# Designing a minibinder against a single-stranded DNA-binding protein

The target was a single-stranded DNA-binding protein from Oscillospiraceae.

Target sequence: MLNVSVLMGRMVSDPELKHTPKGVAVSTFSIAVDRDYKKEGQSRETDFLDVVCWRHNAEYACKYFRKGQLIAVKGSIQTRTYTDTNGDKRKAVEIVAGDVYAASFPKKDTEKANAEQ

Starting binder: SNEEVLASLMKQLAKFTRYFAEFMAENPADDDDDDDPEIAEMRAVMTRDKTAFSKDMKELMDAVRNQ

Predicted starting complex, target first:
Amino acid sequence: MLNVSVLMGRMVSDPELKHTPKGVAVSTFSIAVDRDYKKEGQSRETDFLDVVCWRHNAEYACKYFRKGQLIAVKGSIQTRTYTDTNGDKRKAVEIVAGDVYAASFPKKDTEKANAEQ
Amino acid sequence: SNEEVLASLMKQLAKFTRYFAEFMAENPADDDDDDDPEIAEMRAVMTRDKTAFSKDMKELMDAVRNQ
Repeated sequence: MLNVSVLMGRMVSDPELKHTPKGVAVSTFSIAVDRDYKKEGQSRETDFLDVVCWRHNAEYACKYFRKGQLIAVKGSIQTRTYTDTNGDKRKAVEIVAGDVYAASFPKKDTEKANAEQ
Repeated sequence: SNEEVLASLMKQLAKFTRYFAEFMAENPADDDDDDDPEIAEMRAVMTRDKTAFSKDMKELMDAVRNQ
């Protein structure tokens, strides 16, 4: 079955490298994807999408990707069920990366702006 | 439609390519051996990823055209 997602967005935070009990590398992070269309009188809408990287993709992302950096992801949309703190069954939607790409390196404009204020 | 999908993929590829060109213009490679190792690694990473992204987008566009 065909399940392909291509995304370009900015890292919300620095990625964190973790390992499963069996030692498999994994990193989960969010990207902010702005919509191309903005209606007059409205703020531009942004989608926050969760990306899961396994093995070499996790290590690559953690080595090269930083908060604010523009990246591209080619992967598949997958769902995961879990029980929340209230005991309710919930569904998470995640992008499981097949490939990740550095589209830019940040100029630290966001960090400069925050530091100057 | 297939035309809208193809246009979107072409727009993403063009946008990625523009960011790549901007980085390379700001960080040119010279024959000088004093090149900053971090910048040299960034150039290598971006060159590899631009090549891979271009190939993957073209393959996806071909798949869309063949439906």

Nothing was measured in a laboratory: every structure and every effect described here was a computer prediction.

## Variant 1: K15V+E26Y+D56M

Binder Lys15 lay against target Met8, binder Glu26 grazed target Lys107, and binder Asp56 hydrogen-bonded to target Tyr101. The swaps were predicted to destabilize the complex severely. No reliable binding arrangement emerged. Methionine could not reproduce the aspartate's hydrogen bond, one possible cause among several.

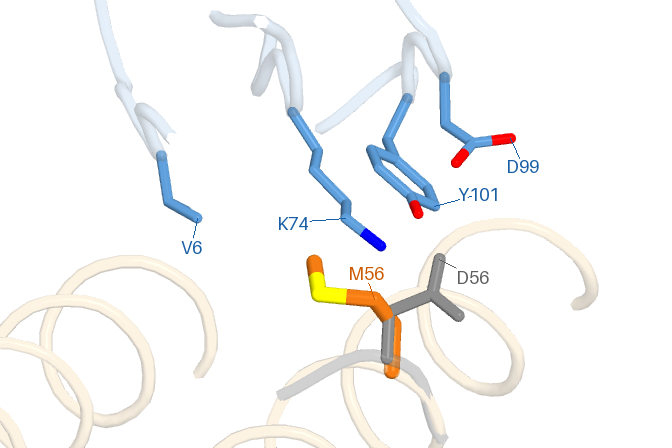
D56M near target Asp99 and Tyr101, with the old side chain gray, the new one orange and target residues blue. Throughout, dashed lines are the polar contacts of just the one model drawn; a bond that most other predictions lack is treated as absent in the text.

## Variant 2: K11R+E26D+D49G+A52M

Binder Lys11 and Glu26 only brushed the target, while Ala52 rested on target Tyr101. Binder Asp49 hydrogen-bonded to target Tyr60 and the backbone of target Ala102. This set was expected to hurt badly, leaving the binder's placement uncertain. Glycine was a plausible culprit, since it removed those side-chain bonds and tends to weaken helices.

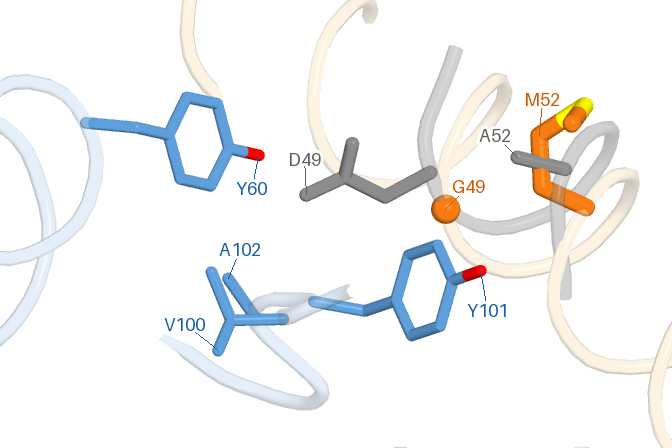
D49G+A52M near target Tyr60, Tyr101 and Ala102.

## Variant 3: D49F+A52I+L60Y

Binder Asp49 and Ala52 both touched target Tyr101, and binder Leu60 met target Val4. Heavy destabilization was predicted, again without a trustworthy structure. All the replacements were bulkier, and phenylalanine lacked the aspartate's hydrogen-bonding oxygens, so crowding or lost polar contacts may have been responsible.

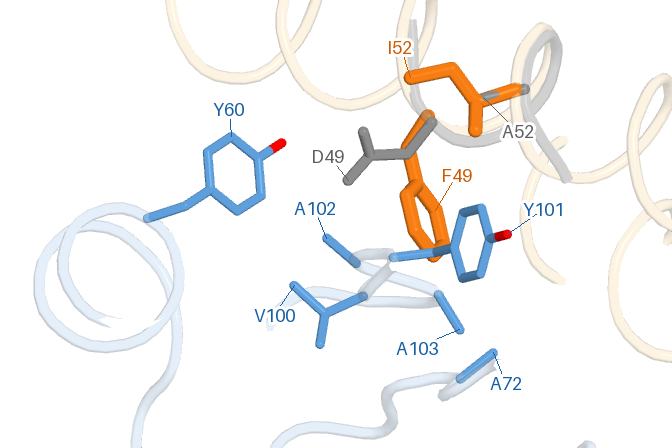
D49F+A52I overlaid on the earlier pose, near target Tyr60, Tyr101 and Ala102.

## Variant 4: K11F+Y19M+E41F+F53Y

Binder Lys11 skimmed target Asp36, and binder Tyr19 touched target Leu70. The binder's Glu41 formed a salt bridge with target Lys63 and a hydrogen bond with target Tyr64, while its Phe53 sat on target Ala72 and Tyr101.

The combination was expected to hurt greatly, and its contacts could not be resolved. Losing the glutamate's bonds or adding a hydroxyl to a hydrophobic contact could have contributed. The starting binder remained the current lead.

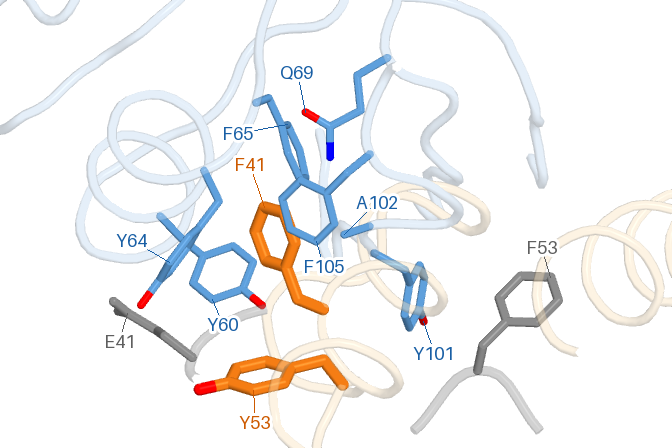
F53Y+E41F overlaid on the earlier pose, near target Tyr64 and Tyr101.

## Variant 5: K11R+I39A+M46L

Binder Lys11 barely reached target Asp36, binder Ile39 had no consistent partner, and binder Met46 lay against target Ser104 and Phe105. These swaps were predicted to stabilize the complex, and the variant became the current lead.

Binder Leu46 kept the methionine's partners and added target Ala102 and Ala103, whereas binder Arg11 and Ala39 made no lasting contact. The branched leucine may have fitted this stretch more snugly, although it was not tested alone.

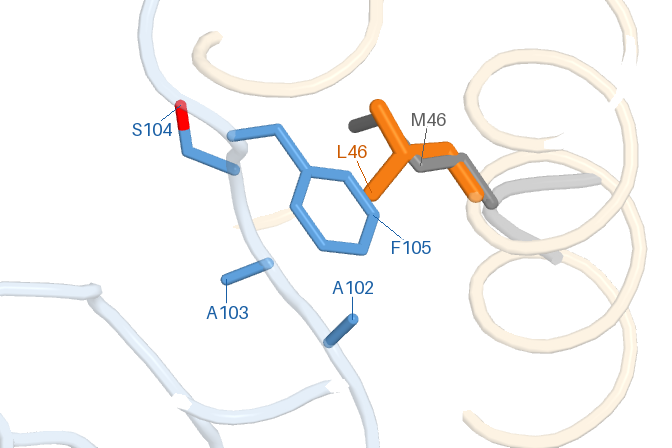
M46L beside target Ala102, Ala103, Ser104 and Phe105.

## Variant 6: F23A

Phe23, on the binder's first helix, leaned on target Phe105. Replacing it with alanine was expected to help, and the swap was carried forward.

Alanine still touched target Phe105, which gained binder Asn27 as a neighbor and lost binder Val45. Binder Met42 reached target Pro106, and binder Glu41 regained its salt bridge with target Lys63. Removing the ring probably let the target's loop settle against the binder.

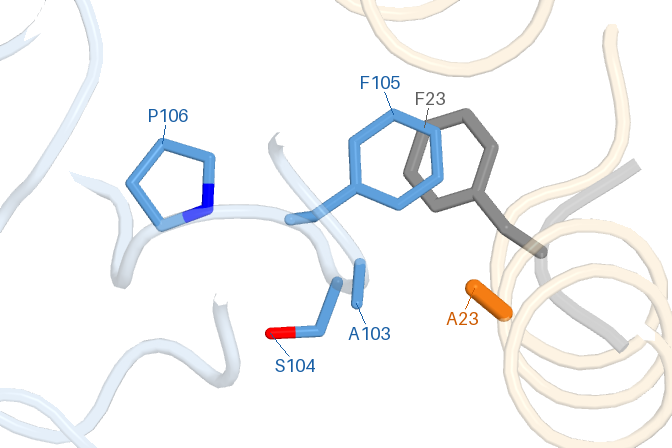
F23A near target Phe105 and Pro106.

## Variant 7: A39G

Ala39, on the binder's second helix, only grazed target Phe105. Glycine was predicted to leave stability about unchanged and was not adopted. The faint contact persisted, suggesting that the methyl group contributed little.

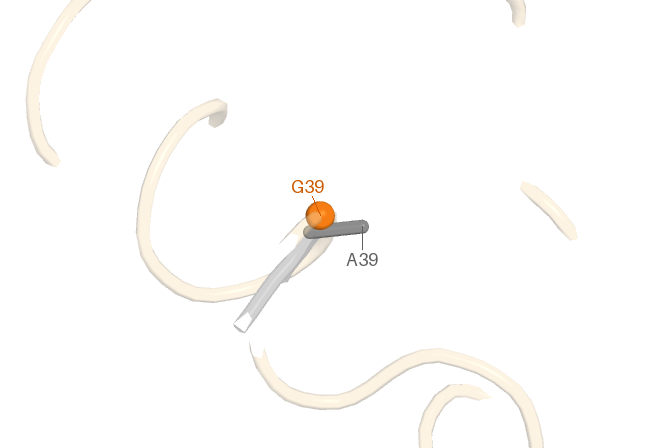
A39G, with no target residue close enough to be drawn.

## Variant 8: A52L

Binder Ala52 rested on target Tyr101. Leucine was expected neither to help nor to hurt, so the current lead kept alanine. The larger side chain touched the same tyrosine and found no new partner: apparently there was room for hydrophobic bulk, but no reward.

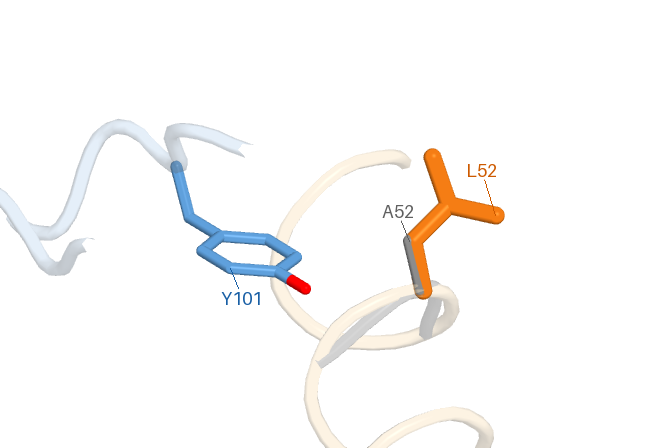
A52L beside target Tyr101.

## Variant 9: Q12I+D32G+A52K+K55R

Binder Gln12 touched target Met8, and binder Ala52 touched target Tyr101. Binder Asp32, in the loop, and Lys55 had no regular partners. Together the swaps were predicted to stabilize the complex, and all entered the current lead.

Binder Ile12 spread across target Val6, Leu7 and Met8, a hydrophobic strand suited to a branched side chain. Binder Lys52 lay along target Tyr101 and formed a salt bridge with target Asp99. Either could explain the gain. Binder Gly32 and Arg55 stayed off the target, and the binder's Glu41 lost its salt bridge.

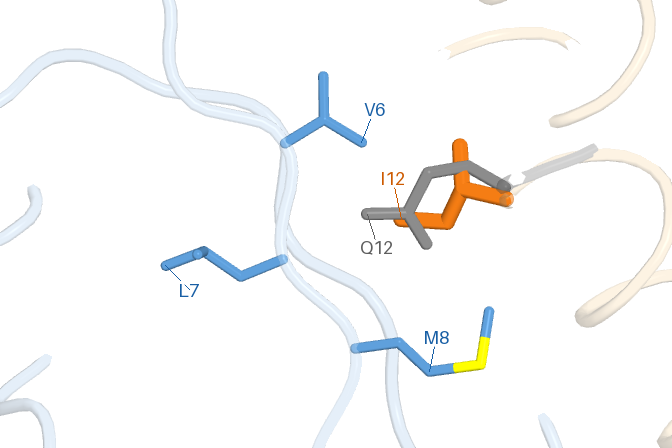
Q12I beside target Val6, Leu7 and Met8.

## Variant 10: R11K+I12Q+A23F+L46M

These swaps restored starting residues. Binder Arg11 had no steady partner, Ile12 covered target Val6 through Met8, Ala23 touched target Phe105, and Leu46 spanned target Ala102 through Phe105. The reversal was expected to hurt substantially and was dropped.

Binder Gln12 fell away from the target, Met46 reached only target Ser104 and Phe105, and Phe23 met target Leu70 instead. Binder Phe16 also lost target Ala72 and Tyr101, suggesting that the first helix had shifted.

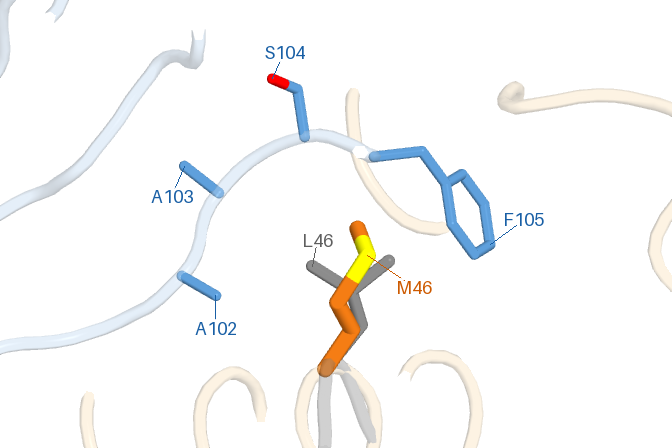
L46M beside target Ala102, Ala103, Ser104 and Phe105.

## Variant 11: F20V

Binder Phe20 made only glancing contact with target Ala103. The prediction for valine was essentially neutral, and the current lead stood. Valine packed against that alanine without evident benefit, so an aromatic ring seemed unnecessary here.

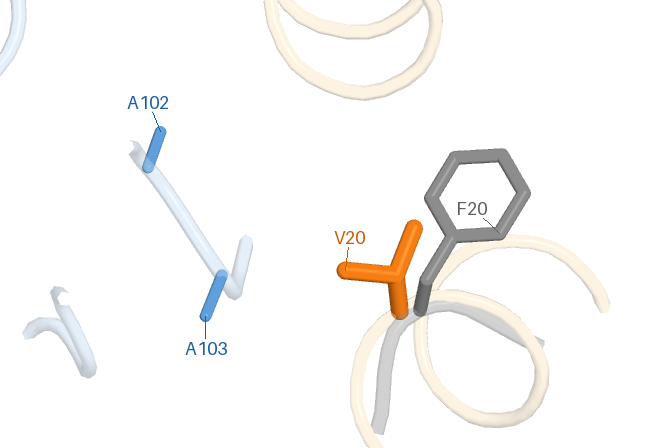
F20V near target Ala102 and Ala103.

## Variant 12: L9V+E41Q+K52Y+D56W

Binder Leu9 brushed target Val6, and binder Glu41 hydrogen-bonded to target Tyr64. The binder's Lys52 paired with target Asp99, while its Asp56 hydrogen-bonded to target Tyr101.

Severe destabilization was predicted, with no dependable placement, and the set was discarded. Neighboring aromatic rings may have crowded target Tyr101 while sacrificing the salt bridge and the aspartate's hydrogen bond.

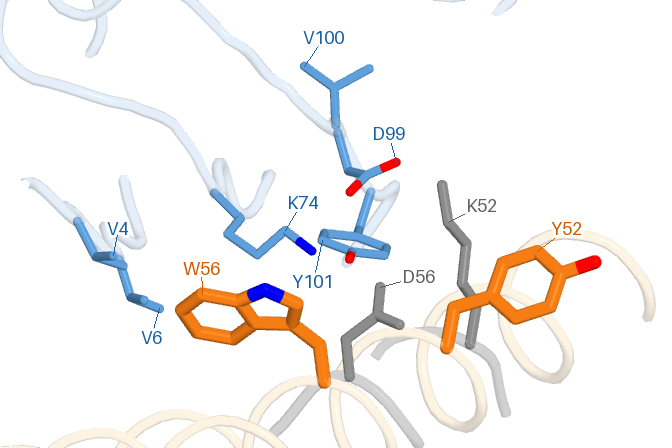
D56W+K52Y near target Asp99 and Tyr101.

## Variant 13: F53R

Binder Phe53 packed against target Val6, Ala72 and Tyr101. Arginine alone was expected to hurt badly, and it was rejected. No convincing complex formed in the prediction, probably because a charged group had replaced a ring on a hydrophobic patch with little to compensate its charge.

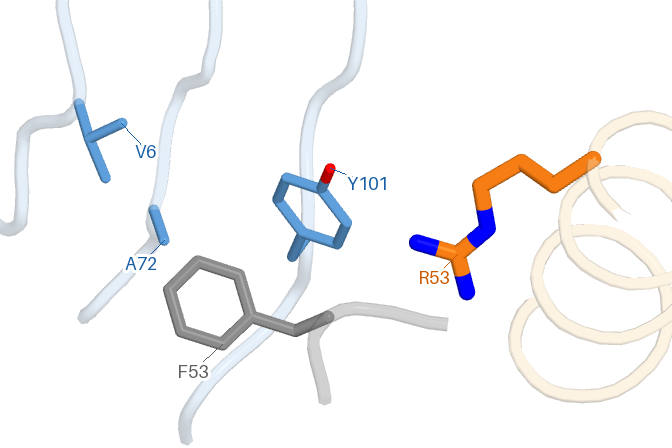
F53R overlaid on the earlier pose, near target Val6, Ala72 and Tyr101.

## Variant 14: N2D+A23F+K52E

Binder Asn2 lay away from the target, binder Ala23 touched target Phe105, and binder Lys52 was paired with target Asp99. The swaps were predicted to destabilize the complex greatly and were not kept.

Binder Glu52 lost the salt bridge and hardly reached target Tyr101. Binder Phe23 landed on target Tyr101 through Ala103, while binder Ile12 and Lys15 left target Met8. The ring may have displaced the first helix, and glutamate was probably a poor neighbor for the target's aspartate.

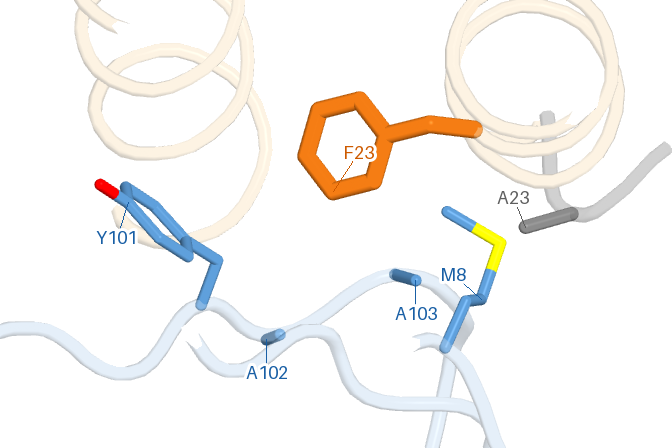
A23F near target Tyr101, Ala102 and Ala103, with the old binder overlaid on the new pose.

## Variant 15: K15A+Y19A+M57L

Binder Lys15 touched target Met8, binder Tyr19 covered target Met8 and Leu70, and binder Met57 met target Val6. Little change in stability was expected, and the current lead was retained.

Binder Ala15 and Leu57 kept their partners, Ala19 only skimmed target Leu70 and Ala103, and binder Phe16 added target Ala102. The long side chains at binder positions 15 and 19 thus appeared dispensable, unless other changes offset their loss.

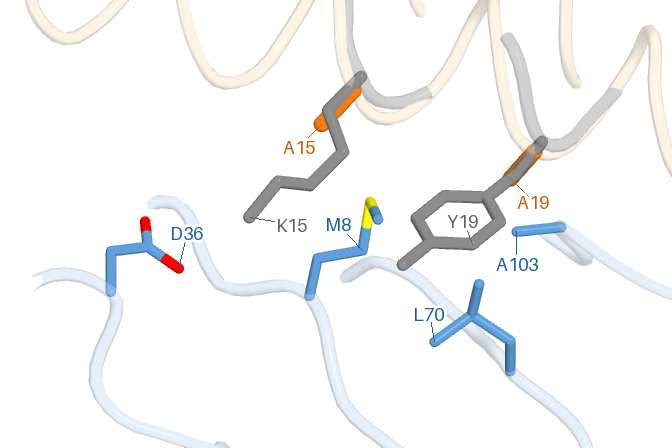
Y19A+K15A near target Met8 and Leu70.

## Variant 16: Y19E+F20Y+D56E

Binder Tyr19 rested on target Met8 and Leu70, and binder Phe20 grazed target Ala103. Binder Asp56 hydrogen-bonded to target Tyr101, close to the like-charged target Asp99. This set was expected to hurt considerably and was rejected.

Binder Glu19 ended up near target Asp36, inviting repulsion, while binder Glu56 behaved much like the aspartate. Binder Tyr20 packed on target Ala72, Tyr101 and Ala103 and hydrogen-bonded to the target's Ala102 backbone. However, binder Ile12 lost target Val6 and Met8, so the new contacts may have come at the cost of the first helix's fit.

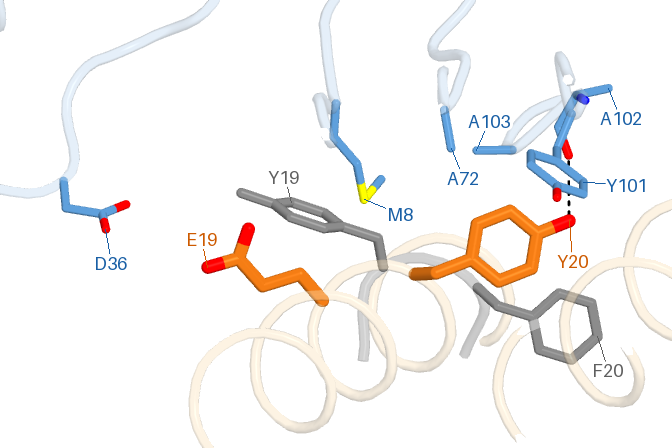
F20Y+Y19E near target Asp36, Tyr101 and Ala103, with the old binder overlaid on the new pose.

## The final design

Variant 9 was the best overall, carrying K11R+Q12I+F23A+D32G+I39A+M46L+A52K+K55R. Its interface was modelled with confidence, and its complex was predicted to be far more stable than the starting one.

Final binder: SNEEVLASLMRILAKFTRYFAEAMAENPADDGDDDDPEAAEMRAVLTRDKTKFSRDMKELMDAVRNQ

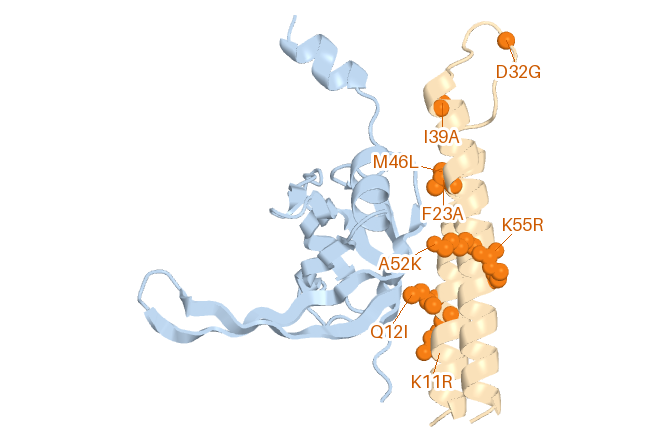
The final complex, with the target pale blue, the binder pale orange and side chains that differ from the start as orange spheres.

## What this target wants from a binder

The predictions favored hydrophobic coverage of target Val6, Met8, Ala72 and Tyr101, supplied by binder Ile12, Phe16, Phe53 and Met57. Along target Ala102 through Phe105, they favored leucine at binder position 46 and a small residue at 23. Single swaps gave the firmest evidence: alanine over phenylalanine at 23, and phenylalanine over arginine at 53.

Around this core, the favored design placed polar partners: binder Asp49 and Arg48 for target Tyr60, binder Glu41 for target Tyr64, binder Asp56 for target Tyr101, and binder Lys52 for target Asp99. Their individual contributions were not isolated. Binder positions 15, 19, 20 and 39 appeared to tolerate smaller side chains.

The predictions argued against bulk at binder position 23 and charge at 53. More tentatively, they disfavored acidic residues at binder positions 19 and 52, and the loss of hydrogen-bonding side chains at 49 and 56.